Designing an antibody Fv against a YlxR family protein

The binder covers a surface made of a short stretch of strand, neighbouring helices and the C-terminal tail of a YlxR family protein from Deltaproteobacteria bacterium. All structures and binding outcomes here are computed, not measured.

Target sequence: MRTSVGPMRTCVGCRQRDARAMLTRLTARDGRLHVDLDKRAPGRGAWVHARATCLEAFARRGGFVRSLRCVIPKPQRVALRASFSEVQA

Starting Fv: VH: EVKLVESGGGLVQPGGSLRLACATSGFTFDDFSMSWVRQPPGKALEWLGFIRDKLNGETTEYSASVKGRFTISRDNSQSSLYLQMNTLRAEDSATYYCARLFNVGLQKGTYWGQGTLVTVSA VL: DIVMTQSPSSLAVSAGEKVTMNCKSSQSLQSKYVDVIFLAWYQQKPGQSPKLLIYWASNRASGVPDRFTGSGSGTDFALTISSVQAEDLAVYYCKQTLSLHTFGGGTKLEIK

This is the structural model for those sequences.
């Protein structure tokens, strides 16, 4: 039997699949990102590893985020990276 | 187990220099921004500056109280953080802490060393 | 520069009592771009290094008892301890991380 650690999602940073439990959920409202720590916010979600490399990879990309079906401008992606640490970019 | 250990504190005369080190273990040092914070005896914590992680270019920022006199650096191959303190003054006397800055997804807290005492006295 | 003001500077309460201490910033700590508040609370017990209690104004760090509650938004923040324990004897600091870092002056909590 194949062992699964729960539902799988694709990280928007590294683009690799991982267990939902290992990822941070992001939502958007009016083009603004929300970090959904409880994974319970309504609506569409994107998923990212909270590690620096994945957050940075997501921050370097611009434009449309397919899983959110909206454009998330680069300043917000950079601010997301910074919000997970205590330093601002 | 995450561990941070400061060293290099001691007695120094005004106008002198001192180099503090923070040896780290138990985590991937390159991935974390690091900070120096000081506390004079019986007084509040004072942030001194931080140095960004490797992906963010290891750039530094300083409080106005130490900018131009103190320099933060890191050696990722040695998992170590440094504070070079020049032109020391009596008001620089404090316990100096290194801290690993918080990251929400990797862990929910910061880690601090036990501190090293710097006394600037004639 | 963002100024952080804590009040009161000290207080003493009996074990089991509820306490609230306050932190005010000179400007809003809301992120401009994401739904995050750049305010943290730290505990420093006598002779020890500081320890993170609360991040993003209201989220408890791992291992922090649920009697500790952070609240507030904008410029006004509070740390509440619902039933103070003897081991809560400490100085409590707020810290902003929106623009560089700034600690507040601290609130010393004593247990009668």
């Amino acid at each position: 039997m194949r062992t699964s650690v729960g539902p799988m999602r694709t990280c928007v940073g590294c683009r690799q699949r991982d267990a939902r439990a290992m990822l941070t959920r992001l939502t958007a409202r009016d083009g603004r990102l929300h970090v959904d720590l409880d994974k319970r916010a309504p609506g569409r979600g994107a998923w990212v590893h909270a590690r620096a490399t994945c957050l940075e990879a997501f921050a370097r990309r611009g434009g449309f985020v397919r899983s959110l079906r909206c454009v998330i401008p680069k300043p917000q992606r950079v601010a997301l990276r910074a919000s997970f640490s205590e330093v601002q970019a | 187990e995450v561990k941070l250990v400061e060293s290099g504190g001691g007695l120094v005369q005004p106008g002198g220099s001192l180099r503090l080190a923070c040896a780290t273990s138990g985590f991937t040092f390159d991935d974390f921004s690091m900070s120096w914070v000081r506390q004079p005896p019986g007084k509040a914590l004072e942030w001194l500056g931080f140095i960004r992680d490797k992906l963010n270019g290891e750039t530094t920022e300083y409080s106005a109280s130490v900018k131009g006199r103190f320099t933060i650096s890191r050696d990722n191959s040695q998992s170590s953080l440094y504070l070079q303190m020049n032109t020391l003054r009596a008001e620089d006397s404090a316990t100096y802490y290194c801290a690993r800055l918080f990251n929400v997804g990797l862990q929910k807290g910061t880690y601090w060393g036990q501190g090293t005492l710097v006394t600037v006295s004639a | 520069d963002i100024v952080m003001t804590q009040s009161p500077s000290s207080l003493a309460v009996s074990a089991g009592e509820k306490v609230t201490m306050n932190c005010k910033s000179s400007q809003s700590l809301q992120s401009k771009y994401v739904d995050v508040i750049f305010l943290a609370w730290y505990q420093q017990k006598p002779g020890q290094s500081p320890k993170l209690l609360i991040y993003w104004a209201s989220n408890r760090a791992s291992g922090v008892p649920d009697r500790f509650t952070g609240s507030g938004s904008g410029t006004d923040f509070a740390l509440t301890i619902s039933s103070v324990q003897a081991e809560d004897l400490a100085v409590y600091y707020c810290k902003q991380t929106l623009s560089l870092h700034t600690f507040g002056g601290g609130t010393k909590l004593e247990i009668k």

Numbering runs sequentially along each chain, not by an antibody scheme. Binder residues are marked heavy or light, and all others belong to the target. Each candidate is compared with the parent sequence, meaning the best design so far.

1. Heavy L55V/F102I/L106S. In the parent sequence, heavy Leu55 (CDR-H2) touches Ala52, while in CDR-H3, heavy Phe102 contacts Glu86 and heavy Leu106 contacts Arg51. The predicted effect on binding is negligible, so the parent stays. Heavy Val55 adds Thr53 and Glu56, but heavy Ile102 loses a backbone hydrogen bond to Glu86 and heavy Ser106 finds no partner. Gains and losses may cancel.

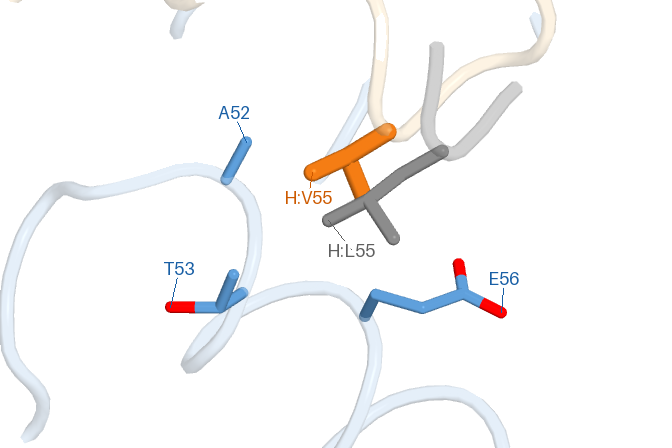
Heavy L55V beside Ala52, Thr53 and Glu56, with the old side chain gray, the new one orange and target residues blue. Dashes in these pictures mark polar contacts in a single prediction; the description keeps to bonds found in a majority of the models.

2. Heavy F50K/L106W with light D35K. Heavy Phe50 (CDR-H2) rests on Val87, heavy Leu106 on Arg51, and light Asp35 (CDR-L1) hydrogen-bonds to His34 and the Leu33 backbone. Under these changes, predicted affinity falls, and they are dropped. The complex cannot be modelled confidently, so there are no new contacts to interpret.

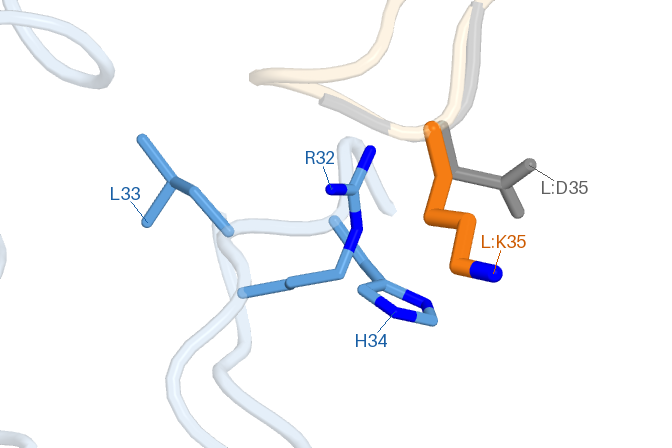
Light D35K with Arg32, Leu33 and His34.

3. Light D35N. This alters only the aspartate lying against Leu33 and His34. The change is classed as affinity-enhancing in the prediction and joins the parent sequence. Light Asn35 still lies on His34 but trades its old hydrogen bonds for one to the Val35 backbone. An amide can donate to a backbone carbonyl, which a carboxylate cannot, and that probably suits this strand.

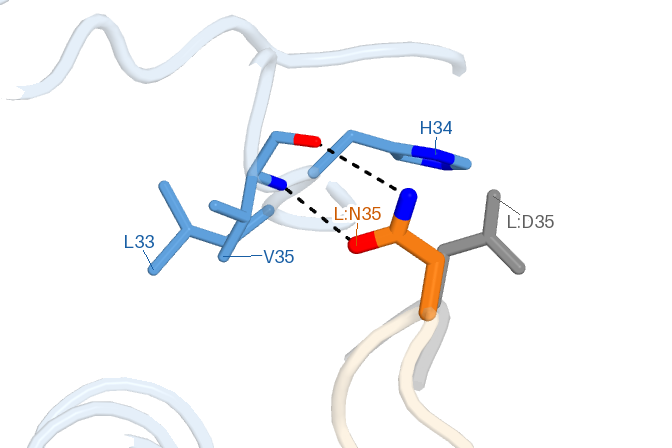
Light D35N with Leu33, His34 and Val35.

4. Heavy L55I/N103F with light F38Y. Heavy Leu55 touches Ala52 and Glu56, heavy Asn103 (CDR-H3) only grazes Ala50 and Phe84, and light Phe38 (CDR-L1) meets Ser83 and Gln88. The prediction is favorable, and all three are carried forward. Heavy Phe103 spreads across Ala50, Arg51, Ala52, Phe84, Ser85 and the target's Leu55. Heavy Ile55 keeps the same partners, and light Tyr38 retains just Ser83. The ring filling a largely nonpolar patch is the likeliest cause, though it is not tested alone.

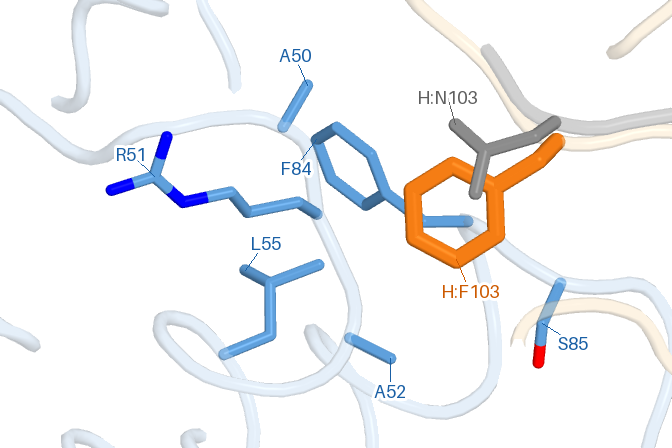
Heavy N103F among the target's Ala50, Arg51, Ala52, Leu55, Phe84 and Ser85.

5. Light V34Q. This CDR-L1 valine sits against Leu33 and Leu80. Modelled affinity moves downward, so valine stays. Light Gln34 hydrogen-bonds to Gln76 and the Leu80 backbone but leaves Leu33. Those bonds apparently do not repay the cost of putting a polar group between leucines.

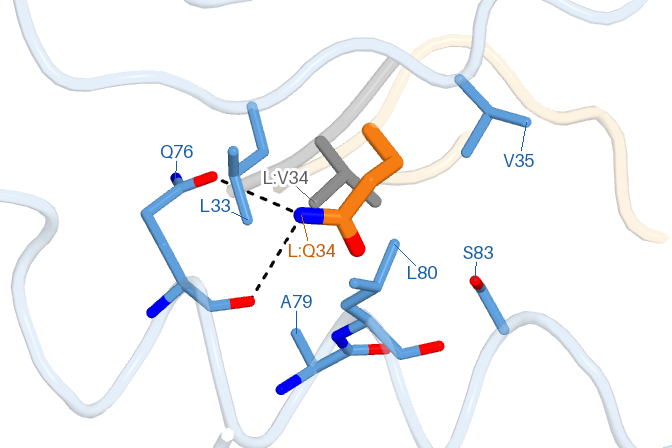
Light V34Q with Leu33, Gln76, Ala79 and Leu80.

6. Light K32N. The CDR-L1 lysine merely brushes Arg32. The candidate is predicted to be affinity-neutral and is not kept. Light Asn32 makes no lasting contact, so there seems to be little at stake here in this parent.

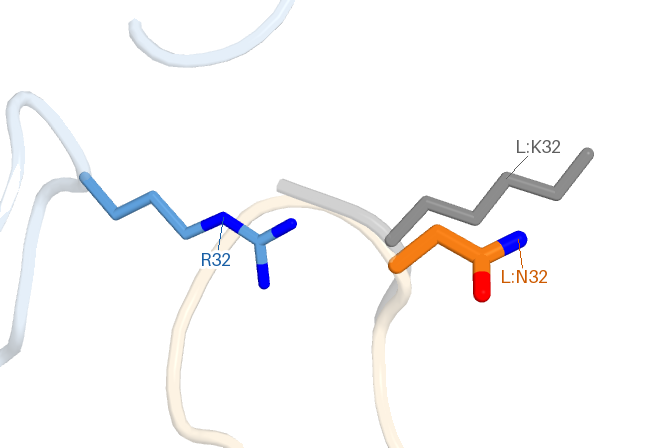
Light K32N near the target's Arg32.

7. Heavy F103L/G105Y with light S31F. Heavy Phe103 covers the patch around Phe84, heavy Gly105 skims Ala50, and the backbone of light Ser31 hydrogen-bonds to Arg32. The prediction is strongly unfavorable, and the parent stands. Heavy Leu103 hardly reaches Phe84, heavy Tyr105 finds nothing, and light Phe31 touches Ala79. Vacating the aromatic patch is a plausible cause, but the other changes may contribute.

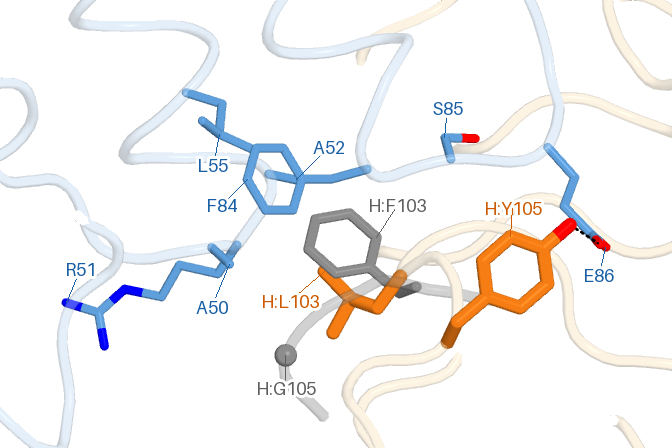
Heavy F103L/G105Y with the target's Ala50, Arg51, Ala52, Leu55 and Phe84.

8. Heavy F50Y/L101Y with light Y38R. Heavy Phe50 contacts Val87, heavy Leu101 (CDR-H3) lies loosely by Glu86 and Val87, and light Tyr38 touches Ser83. Predicted affinity drops sharply, and none is retained. All three new residues engage Glu86, light Arg38 through a salt bridge. Meanwhile Val87 loses its packing, and heavy Arg52 its hydrogen bond to the Gln88 backbone. Crowding around the glutamate may unseat the tail.

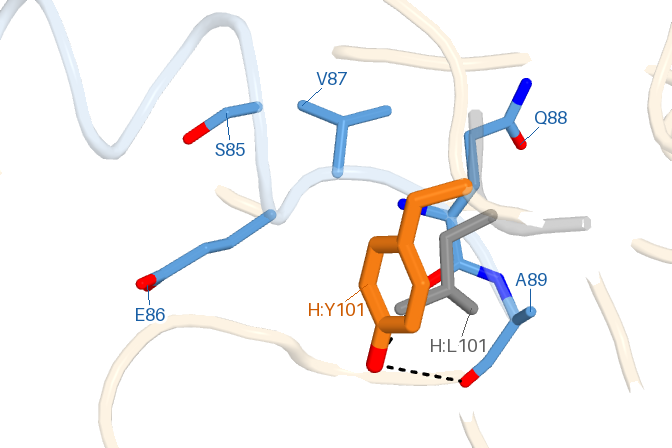
Heavy L101Y beside Glu86, Val87 and Gln88.

9. Heavy S33I with light K95H/L98M. Heavy Ser33 (CDR-H1) touches Val87. In CDR-L3, light Lys95 forms a salt bridge with Glu86 and light Leu98 grazes Gln88. The prediction classes this set as strongly affinity-reducing, and it is discarded. Light His95 loses Glu86, heavy Ile33 and light Met98 make only faint contact, and heavy Arg52 releases the tail. A shorter, mostly uncharged histidine is probably a poor substitute for lysine.

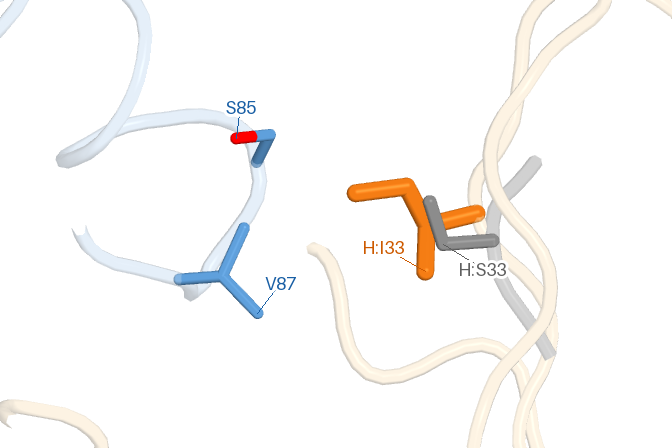
Heavy S33I near Ser85 and Val87.

10. Heavy L101D with light N59D/L98M. Heavy Leu101 and light Leu98 lie loosely along the tail, and light Asn59 (CDR-L2) rests on Leu37. The computed effect is very unfavorable, leaving the parent unchanged. Heavy Asp101 puts negative charge beside Glu86, while both light positions keep their contacts. Repulsion is plausible, but this candidate cannot separate the two aspartates.

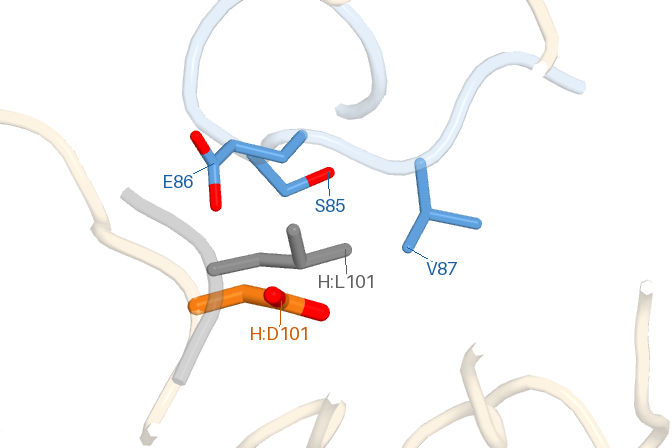
Heavy L101D beside Ser85, Glu86 and Val87.

11. Heavy G105L with light Y33F/K95E. Heavy Gly105 skims Ala50, light Tyr33 (CDR-L1) lies on Pro75, Gln76 and Ala79, and light Lys95 pairs with Glu86. Modelled affinity falls steeply, so the set is dropped. Light Phe33 keeps its partners and heavy Leu105 reaches Thr24, Leu37 and Phe84, but light Glu95 abandons Glu86 and packing on Val87 is lost. As in candidate 9, the missing salt bridge is a suspect.

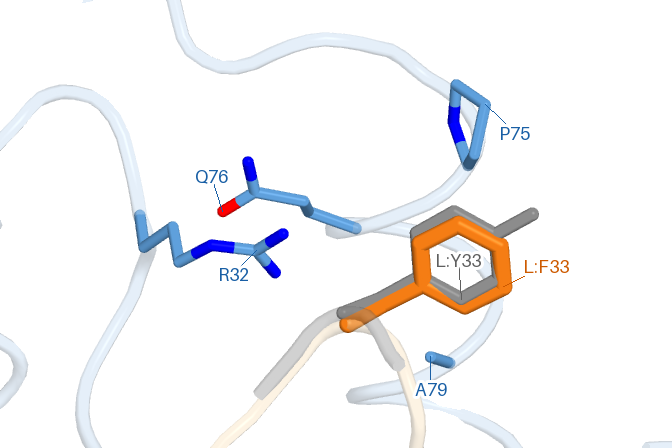
Light Y33F with Pro75, Gln76 and Ala79.

12. Heavy F29D/L106N with light K32N. Heavy Phe29 (CDR-H1) has no stable target contact, heavy Leu106 now just grazes Ala50, and light Lys32 brushes Arg32. This candidate is predicted to be affinity-enhancing and becomes the parent sequence. Heavy Asn106 lies against Leu37 and hydrogen-bonds to its backbone, light Asn32 makes a backbone hydrogen bond to Arg32, and heavy Asp29 stays clear. Since light K32N alone was neutral, the new hold on Leu37 is a reasonable explanation, though indirect effects of heavy F29D remain possible.

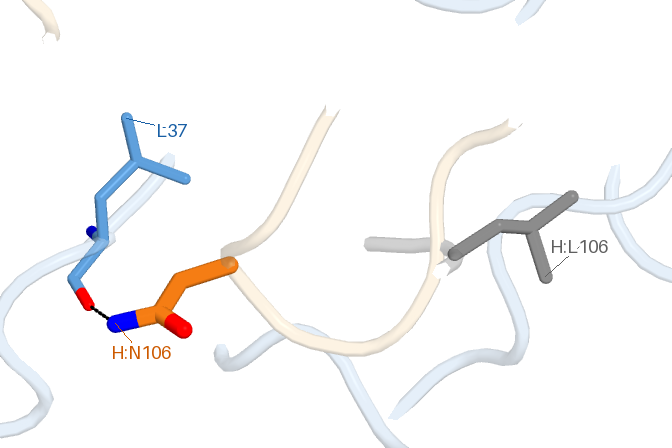
Heavy L106N beside Leu37, with the old binder laid onto the new pose.

13. Light N59R. The asparagine rests on Leu37. The predicted effect is unfavorable, and the change is not kept. Light Arg59 still touches Leu37 and adds a salt bridge to Asp38, so the contacts do not explain the decline.

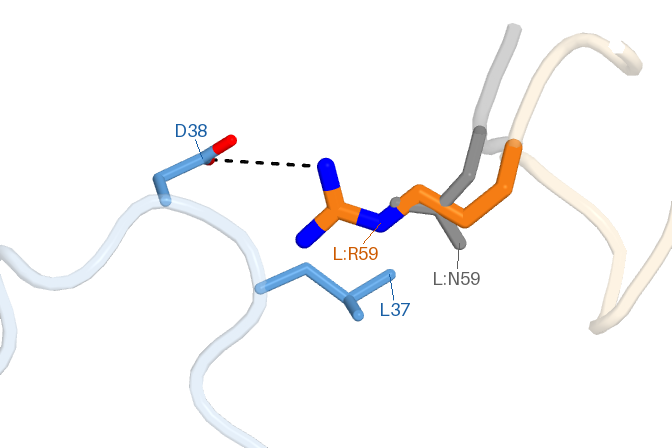
Light N59R with Leu37 and Asp38.

14. Light N32Q/W56I/T97N. Light Asn32 bonds to Arg32, and light Thr97 (CDR-L3) touches Glu86. Light Trp56 (CDR-L2) spans Val35, Leu37, Ser83 and Phe84 and hydrogen-bonds to the Ser83 backbone. Predicted affinity moves far downward, and the parent stays. Light Gln32 keeps its bond, but light Ile56 scarcely reaches Leu37 and Phe84, light Asn97 leaves Glu86, and the binder shifts position. Losing the indole probably matters most, as isoleucine offers neither its breadth nor its hydrogen-bond donor.

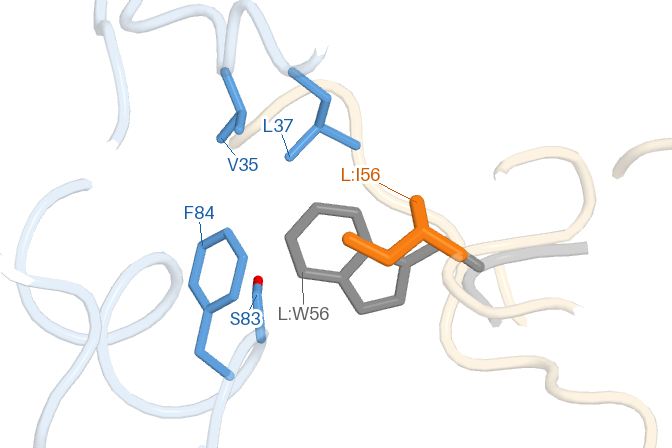
Light W56I with Val35, Leu37, Ser83 and Phe84.

15. Heavy F32T/F50W/N56F. Heavy Phe32 (CDR-H1) touches Arg51, heavy Phe50 touches Val87, and heavy Asn56 (CDR-H2) hydrogen-bonds to Arg81. The prediction is affinity-neutral, so the parent is retained. Heavy Trp50 covers Val87 and Gln88, and heavy Phe56 meets Glu56, Arg81 and Ala89. That extra packing may be offset by the lost hydrogen bond and by heavy Thr32 leaving Arg51.

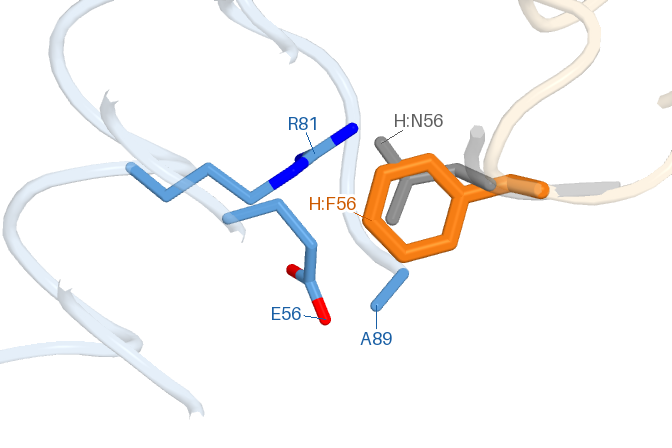
Heavy N56F with the target's Glu56, Arg81 and Ala89.

16. Light N59D. The asparagine on Leu37 is changed by itself. The predicted effect is strongly unfavorable, and asparagine stays. Light Asp59 still touches Leu37, which points to charge, perhaps repulsion from nearby Asp38. Arginine also fared worse, so the site seems to prefer a neutral residue. This change could account for much of the loss in candidate 10.

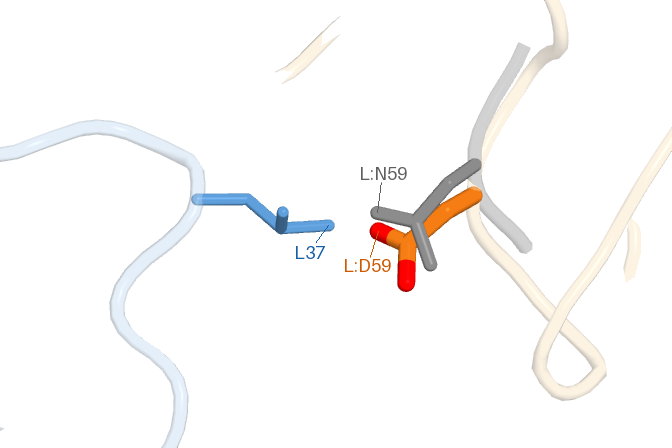
Light N59D beside Leu37.

The best design is candidate 12, carrying heavy F29D/L55I/N103F/L106N and light K32N/D35N/F38Y. It is predicted to bind far better than the starting Fv, with a confidently modelled interface.

Final Fv: VH: EVKLVESGGGLVQPGGSLRLACATSGFTDDDFSMSWVRQPPGKALEWLGFIRDKINGETTEYSASVKGRFTISRDNSQSSLYLQMNTLRAEDSATYYCARLFFVGNQKGTYWGQGTLVTVSA VL: DIVMTQSPSSLAVSAGEKVTMNCKSSQSLQSNYVNVIYLAWYQQKPGQSPKLLIYWASNRASGVPDRFTGSGSGTDFALTISSVQAEDLAVYYCKQTLSLHTFGGGTKLEIK

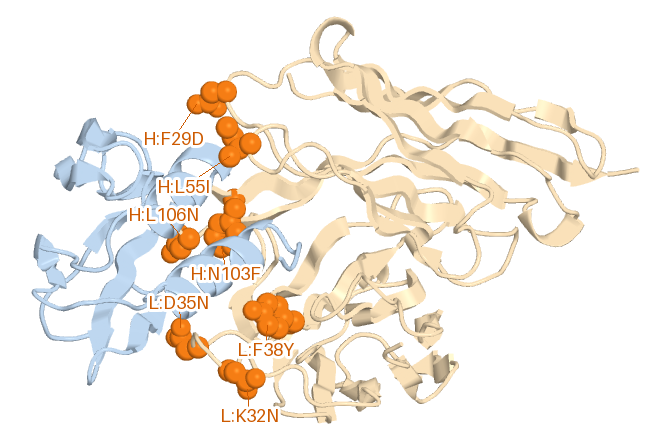
The whole final complex, with the target pale blue, the binder pale orange and side chains that differ from the start as orange spheres.

For this target, the predictions favor large aromatics at heavy 103 and light 56, covering the nonpolar surface around Phe84 and Leu37, and a small hydrophobic residue at light 34 against Leu33. They favor neutral amides along the Val35 to Leu37 stretch, with asparagine at light 35, light 59 and probably heavy 106. On the tail, they favor lysine at light 95 for Glu86, an aromatic at heavy 50 for Val87, and heavy Arg52 holding the Gln88 backbone, although the evidence there comes from combined changes. They argue against either charge at light 59, glutamine at light 34, shrinking the central aromatics, and crowding Glu86. An added hydrogen bond or salt bridge does not by itself promise a better design.